# Mutating a minibinder against RecX

The target was the regulatory protein RecX from Proteinivorax.

Target sequence: MKKAIGKALRYLSYRARTELELKNYLDKKGVPQRDIEEIISELKNYGYINDDEYATQFINYQAFTKLKGPQKIKFELTKRGISRETMDSVFESLEIDFLEIAKKVTVKKKSTKTAQQLYGHLIRRGFYHNHAMYAIKALEKEEG

Starting binder sequence: QSFVSPAEMAETLFRLGLLIARLAGQTKNPDKLRRVAEKRAQLIRARDAGDIPGMRRGVQQLADILEEDDDDDD

The two are predicted to dock like this:
Amino acid sequence: MKKAIGKALRYLSYRARTELELKNYLDKKGVPQRDIEEIISELKNYGYINDDEYATQFINYQAFTKLKGPQKIKFELTKRGISRETMDSVFESLEIDFLEIAKKVTVKKKSTKTAQQLYGHLIRRGFYHNHAMYAIKALEKEEG
Amino acid sequence: QSFVSPAEMAETLFRLGLLIARLAGQTKNPDKLRRVAEKRAQLIRARDAGDIPGMRRGVQQLADILEEDDDDDD
């Protein structure tokens, strides 16, 4: 048990982790399932694993620093084991204006891309169709 | 990952290190107790200096101590 807890705490020292990431790590290290469940329960009680907090920090960073759209953000959170319920709750709470974020992306790219290229770029960044159309239309209005 | 601010990372590392030190300090082995106290003091100094890599090293060193067997069985 102390060796398994030590492995868990060392793993957390490198970066924030989701509950699923820690479970998978301990499983790969050969920790018995009952010990994994006990470790997870303890670390959640101490606040060292909190998927709501993880999702909140991740979404804010991806949206405001990396200027990513919600489809890509949700895909990455799903891969990391964040539940649909958790991510829906956090997105609702944060009320991020992805229309405006998409506009910021088009402003940064307008000198190097056509409208068709901007649309494709926004879709690849994870913006929905309506975000991309809004951003391109807003840009054309300012130029025209 | 850089989506956590340096201040949030430092707080997390400090809390982790203190937790590990408490768990590792649950021993009667005097050498282990001395090394836990030494590494805990080093962790505090790294936190005060804003030294994130030093804090991470301190957490890992405390985890090494925690993973040691306390003594030979009686």
């Amino acid at each position: 048990m102390k060796k398994a807890i030590g492995k868990a705490l060392r793993y957390l020292s490198y970066r924030a982790r989701t509950e699923l990431e820690l479970k998978n790590y301990l499983d790969k290290k050969g920790v018995p399932q009952r010990d994994i469940e006990e470790i997870i329960s303890e670390l959640k009680n101490y606040g060292y694993i909190n998927d709501d907090e993880y999702a909140t920090q991740f979404i804010n960073y991806q949206a405001f620093t990396k200027l990513k759209g919600p489809q890509k953000i949700k895909f990455e959170l799903t891969k990391r084991g964040i539940s649909r319920e958790t991510m829906d709750s956090v997105f609702e709470s944060l009320e991020i204006d992805f229309l405006e974020i998409a506009k910021k992306v088009t402003v940064k790219k307008k000198s190097t891309k056509t409208a068709q290229q901007l649309y494709g770029h926004l879709i690849r960044r994870g913006f929905y169709h309506n975000h991309a159309m809004y951003a391109i239309k807003a840009l054309e209005k300012e130029e025209g | 990952q850089s989506f956590v601010s340096p201040a949030e990372m430092a707080e997390t590392l400090f809390r982790l290190g203190l937790l590990i030190a408490r768990l590792a300090g649950q021993t009667k082995n005097p050498d282990k107790l001395r090394r836990v106290a030494e590494k805990r003091a080093q962790l505090i100094r790294a936190r005060d200096a804003g030294d994130i890599p030093g804090m991470r090293r301190g957490v890992q060193q405390l985890a090494d101590i925690l993973e040691e067997d306390d003594d030979d069985d009686d």

All structures and binding effects described here were computed, and none was checked by experiment.

## Trial 1: R15Y, V59Y, L66N

The starting binder was the first template, the running best on which mutations were made. Its R15, in helix 1, hydrogen-bonded to target Y46 and Y48, while V59 and L66 in helix 3 rested against target S13 and K2. Computed binding went down sharply with R15Y, V59Y and L66N, and no reliable complex emerged. Lost hydrogen bonding, crowding near S13 or reduced hydrophobic contact could each have contributed.

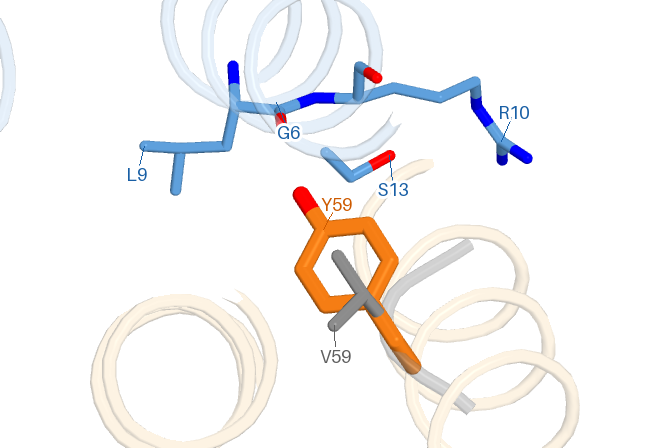
V59Y is shown by target G6, L9, R10 and S13, with the old side chain gray, the new one orange and target residues blue. The close-ups each come from a single predicted structure, whose polar contacts are dashed; the text counts only contacts that most of the models share.

## Trial 2: E8R, E67M

Binder E8, in helix 1, hydrogen-bonded to target Q57. E67, in helix 3, lay against target K3 and G6 and formed salt bridges with K7 and R10. With E8R and E67M, predicted binding was improved, and this became the template.

R8 formed a salt bridge with target E53, and M67 packed against target K3, G6 and K7, although binder A63 lost contact with target R10. The new charge pair may have helped, as may methionine's fit against the aliphatic stems of the lysines. Neither mutation was tested alone.

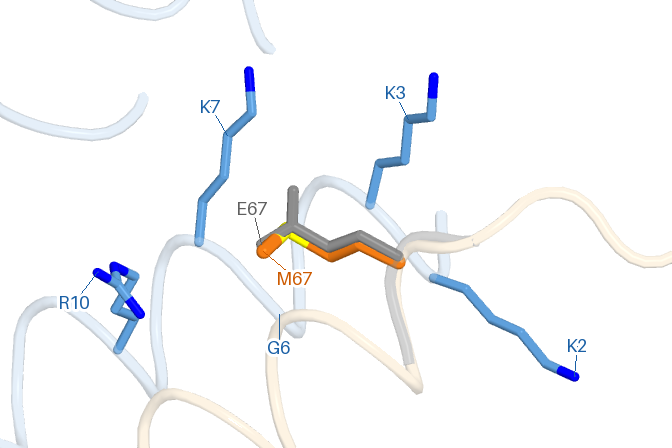
E67M is shown with target K2, K3, G6, K7 and R10.

## Trial 3: D64F, D69Q

D64F in helix 3 and D69Q in the tail replaced binder aspartates that paired with target R10 and K3, respectively. The variant underperformed the template in silico. Neither new residue held a lasting contact, and binder Q60 stopped packing against R10. This basic stretch of the target probably favored having acidic partners nearby.

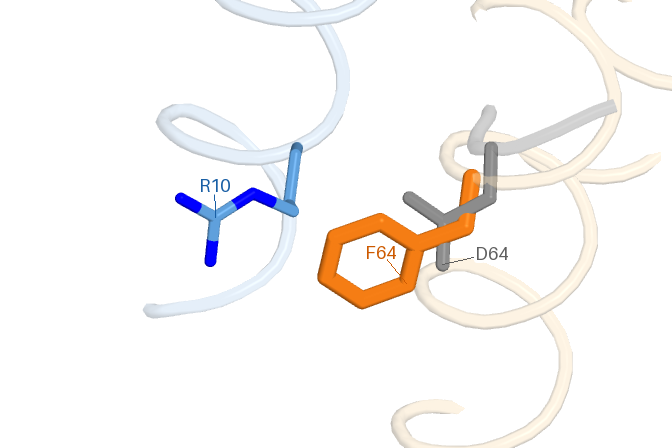
D64F is shown beside target R10.

## Trial 4: Q1F, L16R, D64Y

Binder Q1, at the N-terminus, touched target R15, and L16 in helix 1 sat against target L12, S13 and Y48. D64 supplied the salt bridge to target R10. Together, Q1F, L16R and D64Y were predicted to be strongly deleterious, leaving the binder's placement uncertain. Putting a charge into a largely hydrophobic site was a plausible cause, as was removing the acid at 64.

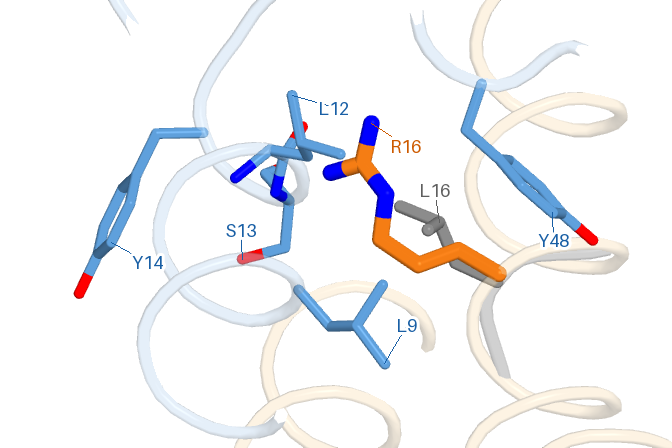
L16R, with the variant laid onto the earlier design's pose, is shown among target L9, L12, S13, Y14 and Y48.

## Trial 5: L66E, D69E

Binder L66 leaned on target K2, and D69 paired with target K3. The variant carrying L66E and D69E was predicted to bind far more weakly. Both glutamates only grazed the target, and binder M67 lost its contact with K3, though binder S2 gained packing against target Y61. Despite the neighboring lysines, position 66 seemed to need hydrophobic surface more than a complementary charge.

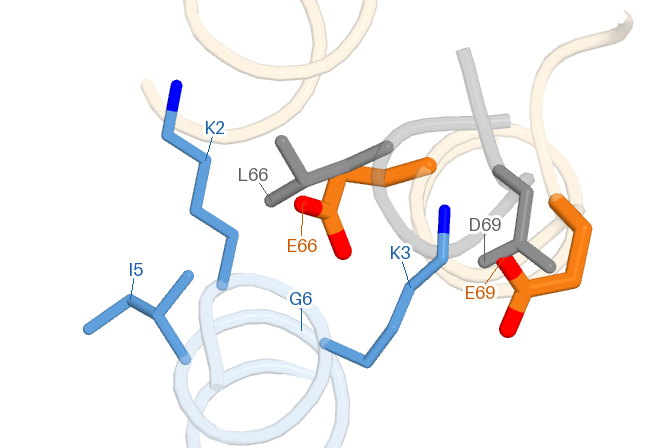
L66E and D69E are shown with target K2, K3, I5 and G6.

## Trial 6: R8N, L19G, Q60A

Binder R8 paired with target E53, and L19 in helix 1 covered target L9 and Y48. Q60, in helix 3, both packed and hydrogen-bonded around target R10, S13 and Y14. Predicted binding was greatly reduced by R8N, L19G and Q60A.

The shorter residues hardly reached the target, and binder R56 no longer packed against S13. The loss probably reflected a thinner interface at several sites, and glycine may also have destabilized helix 1.

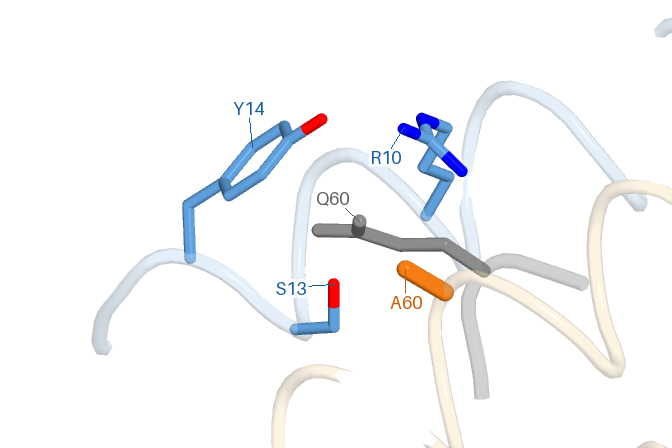
Q60A is shown facing target R10, S13 and Y14.

## Trial 7: F3Y, L16N, M67Q

Binder F3, in the N-terminal loop, nestled among target Y54, Q57, F58 and Y61. L16 contacted target L12, S13 and Y48, and M67 lay along target K3, G6 and K7. After F3Y, L16N and M67Q, computed binding fell steeply and no dependable binding mode remained. Each mutation added polarity at a packing site, where shedding water may have cost more than the new group could repay.

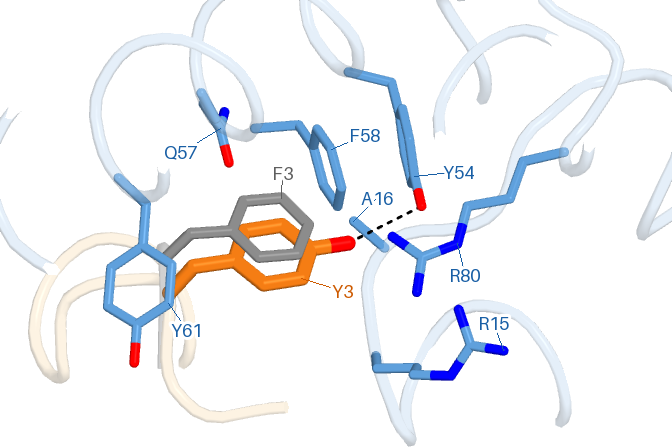
F3Y is shown with nearby target residues, including Y54, Q57, F58 and Y61.

## Trial 8: F3I, I20V

F3I replaced the binder ring lying in the target's aromatic cluster, and I20V shortened a helix 1 residue that touched target L9. Predicted binding was reduced.

V20 still reached L9, but I3 kept only target Y54 and Y61, losing Q57 and F58. Binder S2 lost a hydrogen bond to Y61 and Q60 its packing on target Y14, while A63 gained contact with target G6. Poorer filling of the aromatic site was the likelier explanation, though the valine could have contributed.

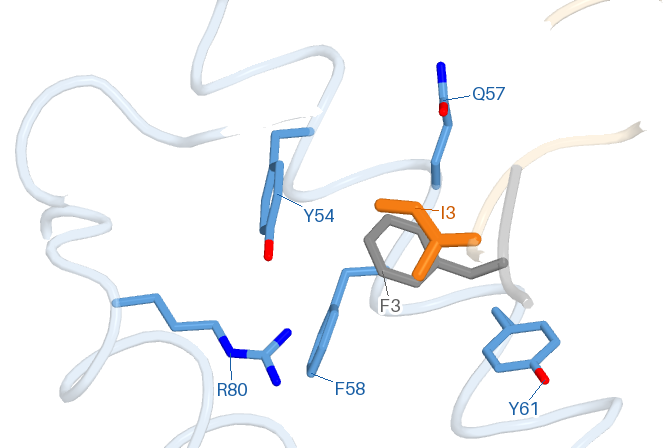
F3I is shown with target Y54, Q57, F58, Y61 and R80.

## Trial 9: F3L, L13I, L16I

F3L again replaced the binder's ring beside target F58. L13I and L16I altered helix 1 leucines that both touched target S13, with L16 also reaching L12 and Y48. The combination badly underperformed in silico and could not be placed reliably on the target. All three positions stayed hydrophobic, which suggested that shape mattered too: leucine lacks a flat ring, and isoleucine branches closer to the backbone than leucine does.

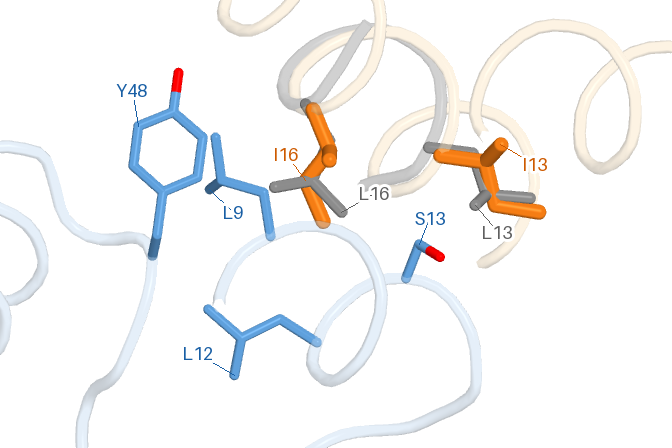
L16I and L13I are shown with target L9, L12, S13 and Y48.

## Trial 10: L13A, Q26R, L66I

Binder L13 touched target S13. Loop residue Q26 hydrogen-bonded through its backbone to target K2, against which L66 also packed. L13A, Q26R and L66I sent computed binding far down, with no convincing complex. Alanine may have left a gap, arginine may have been repelled by K2, or isoleucine may have fitted poorly, but no contacts were available to distinguish these.

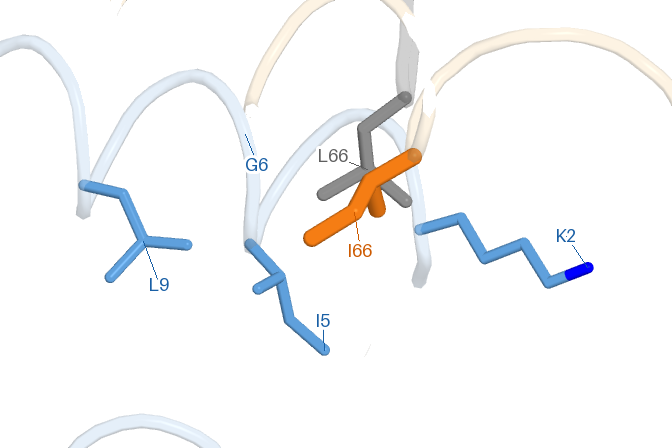
L66I is shown near target K2, I5, G6 and L9.

## Trial 11: L19F, L66Y, D74Q

Binder L19 contacted target L9 and Y48, L66 contacted target K2, and the C-terminal D74 had no stable partner. With L19F, L66Y and D74Q, the binder was predicted to bind more tightly, and it became the template.

F19 added target Y46 to the leucine's contacts, and Y66 spread across target K2, I5 and G6. Binder A63 regained target R10, and the backbone of binder E68 hydrogen-bonded to K2. Since Q74 stayed off the interface, the broader coverage by the rings was the likely benefit, although their shares could not be separated.

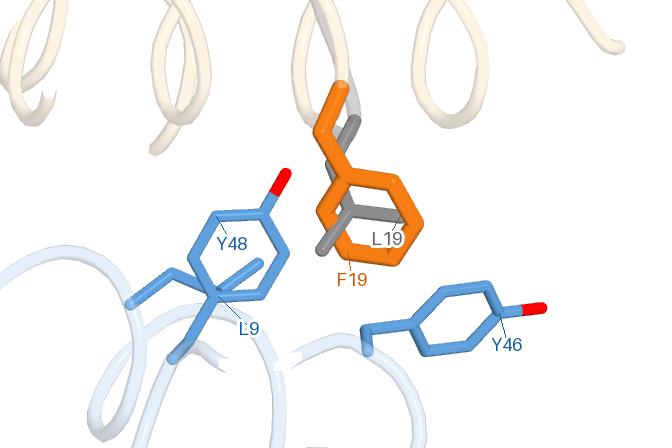
L19F is shown with target L9, Y46 and Y48.

## Trial 12: S2V, L16Y, M67Y

Binder S2 hydrogen-bonded to target Y61, L16 occupied the site by target L12 and Y48, and M67 ran along target K3, G6 and K7. S2V, L16Y and M67Y were predicted to be highly deleterious, and the binding mode was unresolved. Valine removed a hydrogen-bonding group, and the tyrosines may have been too bulky for sites that accommodated leucine and methionine.

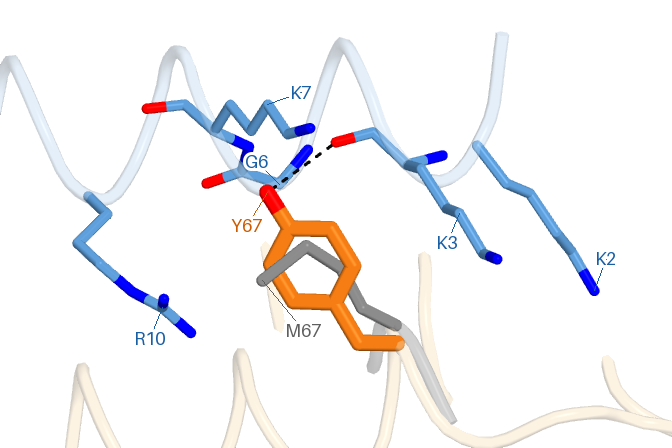
M67Y is shown beside target K2, K3, G6, K7 and R10.

## Trial 13: S2R, L16D, M67I

S2R, L16D and M67I changed the same binder positions, facing target Y61, the L12/Y48 patch and the K3–K7 stretch, respectively. Predicted binding was much reduced, again without a trustworthy complex. An aspartate in the hydrophobic site was the most obvious suspect, but the long arginine and the less flexible isoleucine could also have interfered.

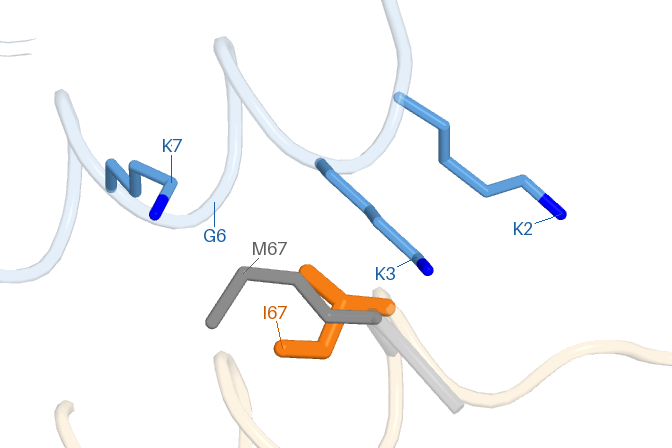
M67I is shown with target K2, K3, G6 and K7.

## Trial 14: R8L, Q60F

Binder R8 held the salt bridge to target E53, while Q60 packed against target R10 and Y14 and hydrogen-bonded to S13. The R8L and Q60F variant was predicted to bind much more weakly.

L8 merely brushed target Q57, and F60 kept the packing without the hydrogen bond. Binder L16 gained contact with target L9, but M67 lost target K7. As in trial 6, positions 8 and 60 had both given up polar side-chain interactions, so either could have been responsible.

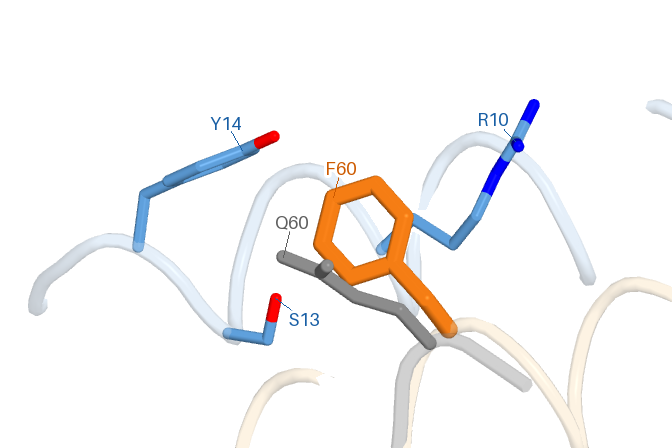
Q60F is shown against target R10, S13 and Y14.

## Trial 15: R8K, L16V, F19I

In helix 1, binder R8 paired with target E53, L16 touched target L12, S13 and Y48, and F19 spanned target L9, Y46 and Y48. Computed binding dropped heavily with R8K, L16V and F19I, and no clear docking position was found. Lysine preserved the charge, so the smaller, β-branched residues at 16 and 19 were the more likely cause, possibly by underfilling the hydrophobic patch.

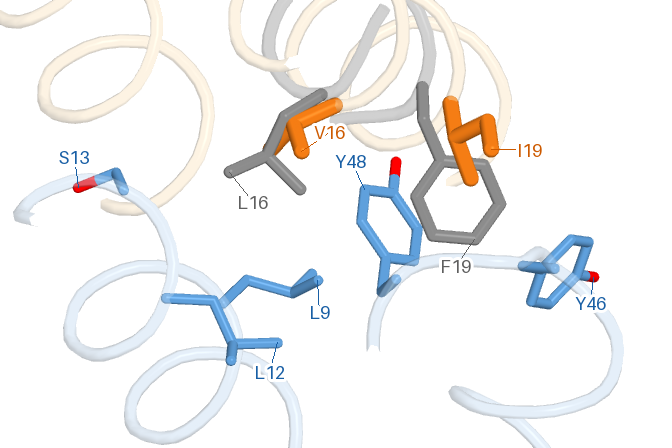
L16V and F19I are shown with target L9, L12, S13, Y46 and Y48.

## Trial 16: A7P, R40K

Neither binder A7 in helix 1 nor R40 in helix 2 had a persistent target contact. A7P and R40K left predicted binding essentially unchanged, and the template was kept. Both new residues stayed clear of the target, while binder L16 picked up target L9. The proline was probably tolerated because it sat near the start of its helix.

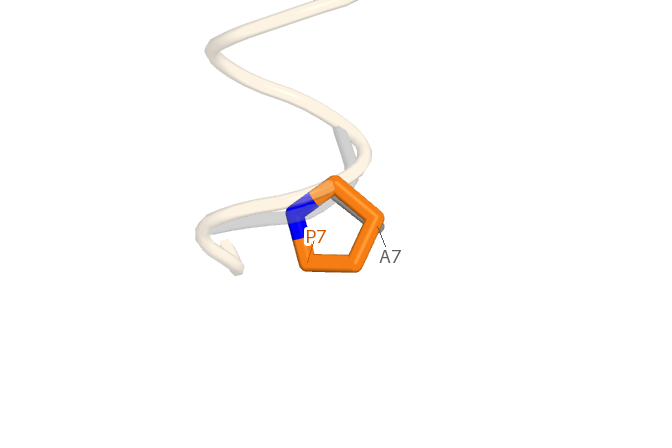
A7P is shown with no target residue close enough to be drawn.

## The final design and what the predictions favored

The best design came from trial 11 and carried E8R, L19F, L66Y, E67M and D74Q. It far outperformed the starting binder in silico, with a confidently modeled interface.

Final binder sequence: QSFVSPARMAETLFRLGLFIARLAGQTKNPDKLRRVAEKRAQLIRARDAGDIPGMRRGVQQLADIYMEDDDDDQ

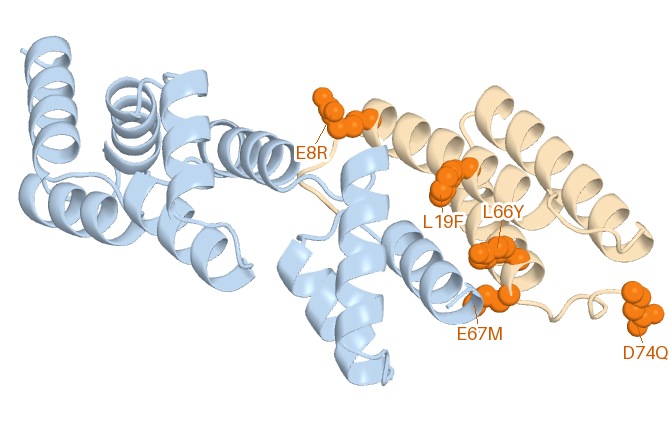
The final complex is shown with the target pale blue, the binder pale orange and side chains that differ from the start as orange spheres.

The predictions favored hydrophobic residues of particular shapes in three regions. Binder L16 and F19, flanked by L13 and I20, covered the target surface formed by L9, L12, S13, Y46 and Y48. Binder F3 filled the site among target Y54, F58 and Y61, and binder Y66 and M67 lay over target K2 through K7. Every variant that replaced L16 lost a reliable binding mode, though each carried other mutations too.

Around these regions, the favored polar contacts were binder R8 with target E53, D64 with target R10, Q60 with target S13, R15 with the backbone of target Y46, and S2 with target Y61. Binder K32 remained close to the like-charged target K2, and changing it was never tried.

With the caution that no mutation was tested alone, the predictions argued against polar or charged residues at binder positions 16 and 66, smaller side chains at 3 and 19, β-branched ones at 16, 66 and 67, and trading the polar partners at 8, 60 and 64 for hydrophobic residues.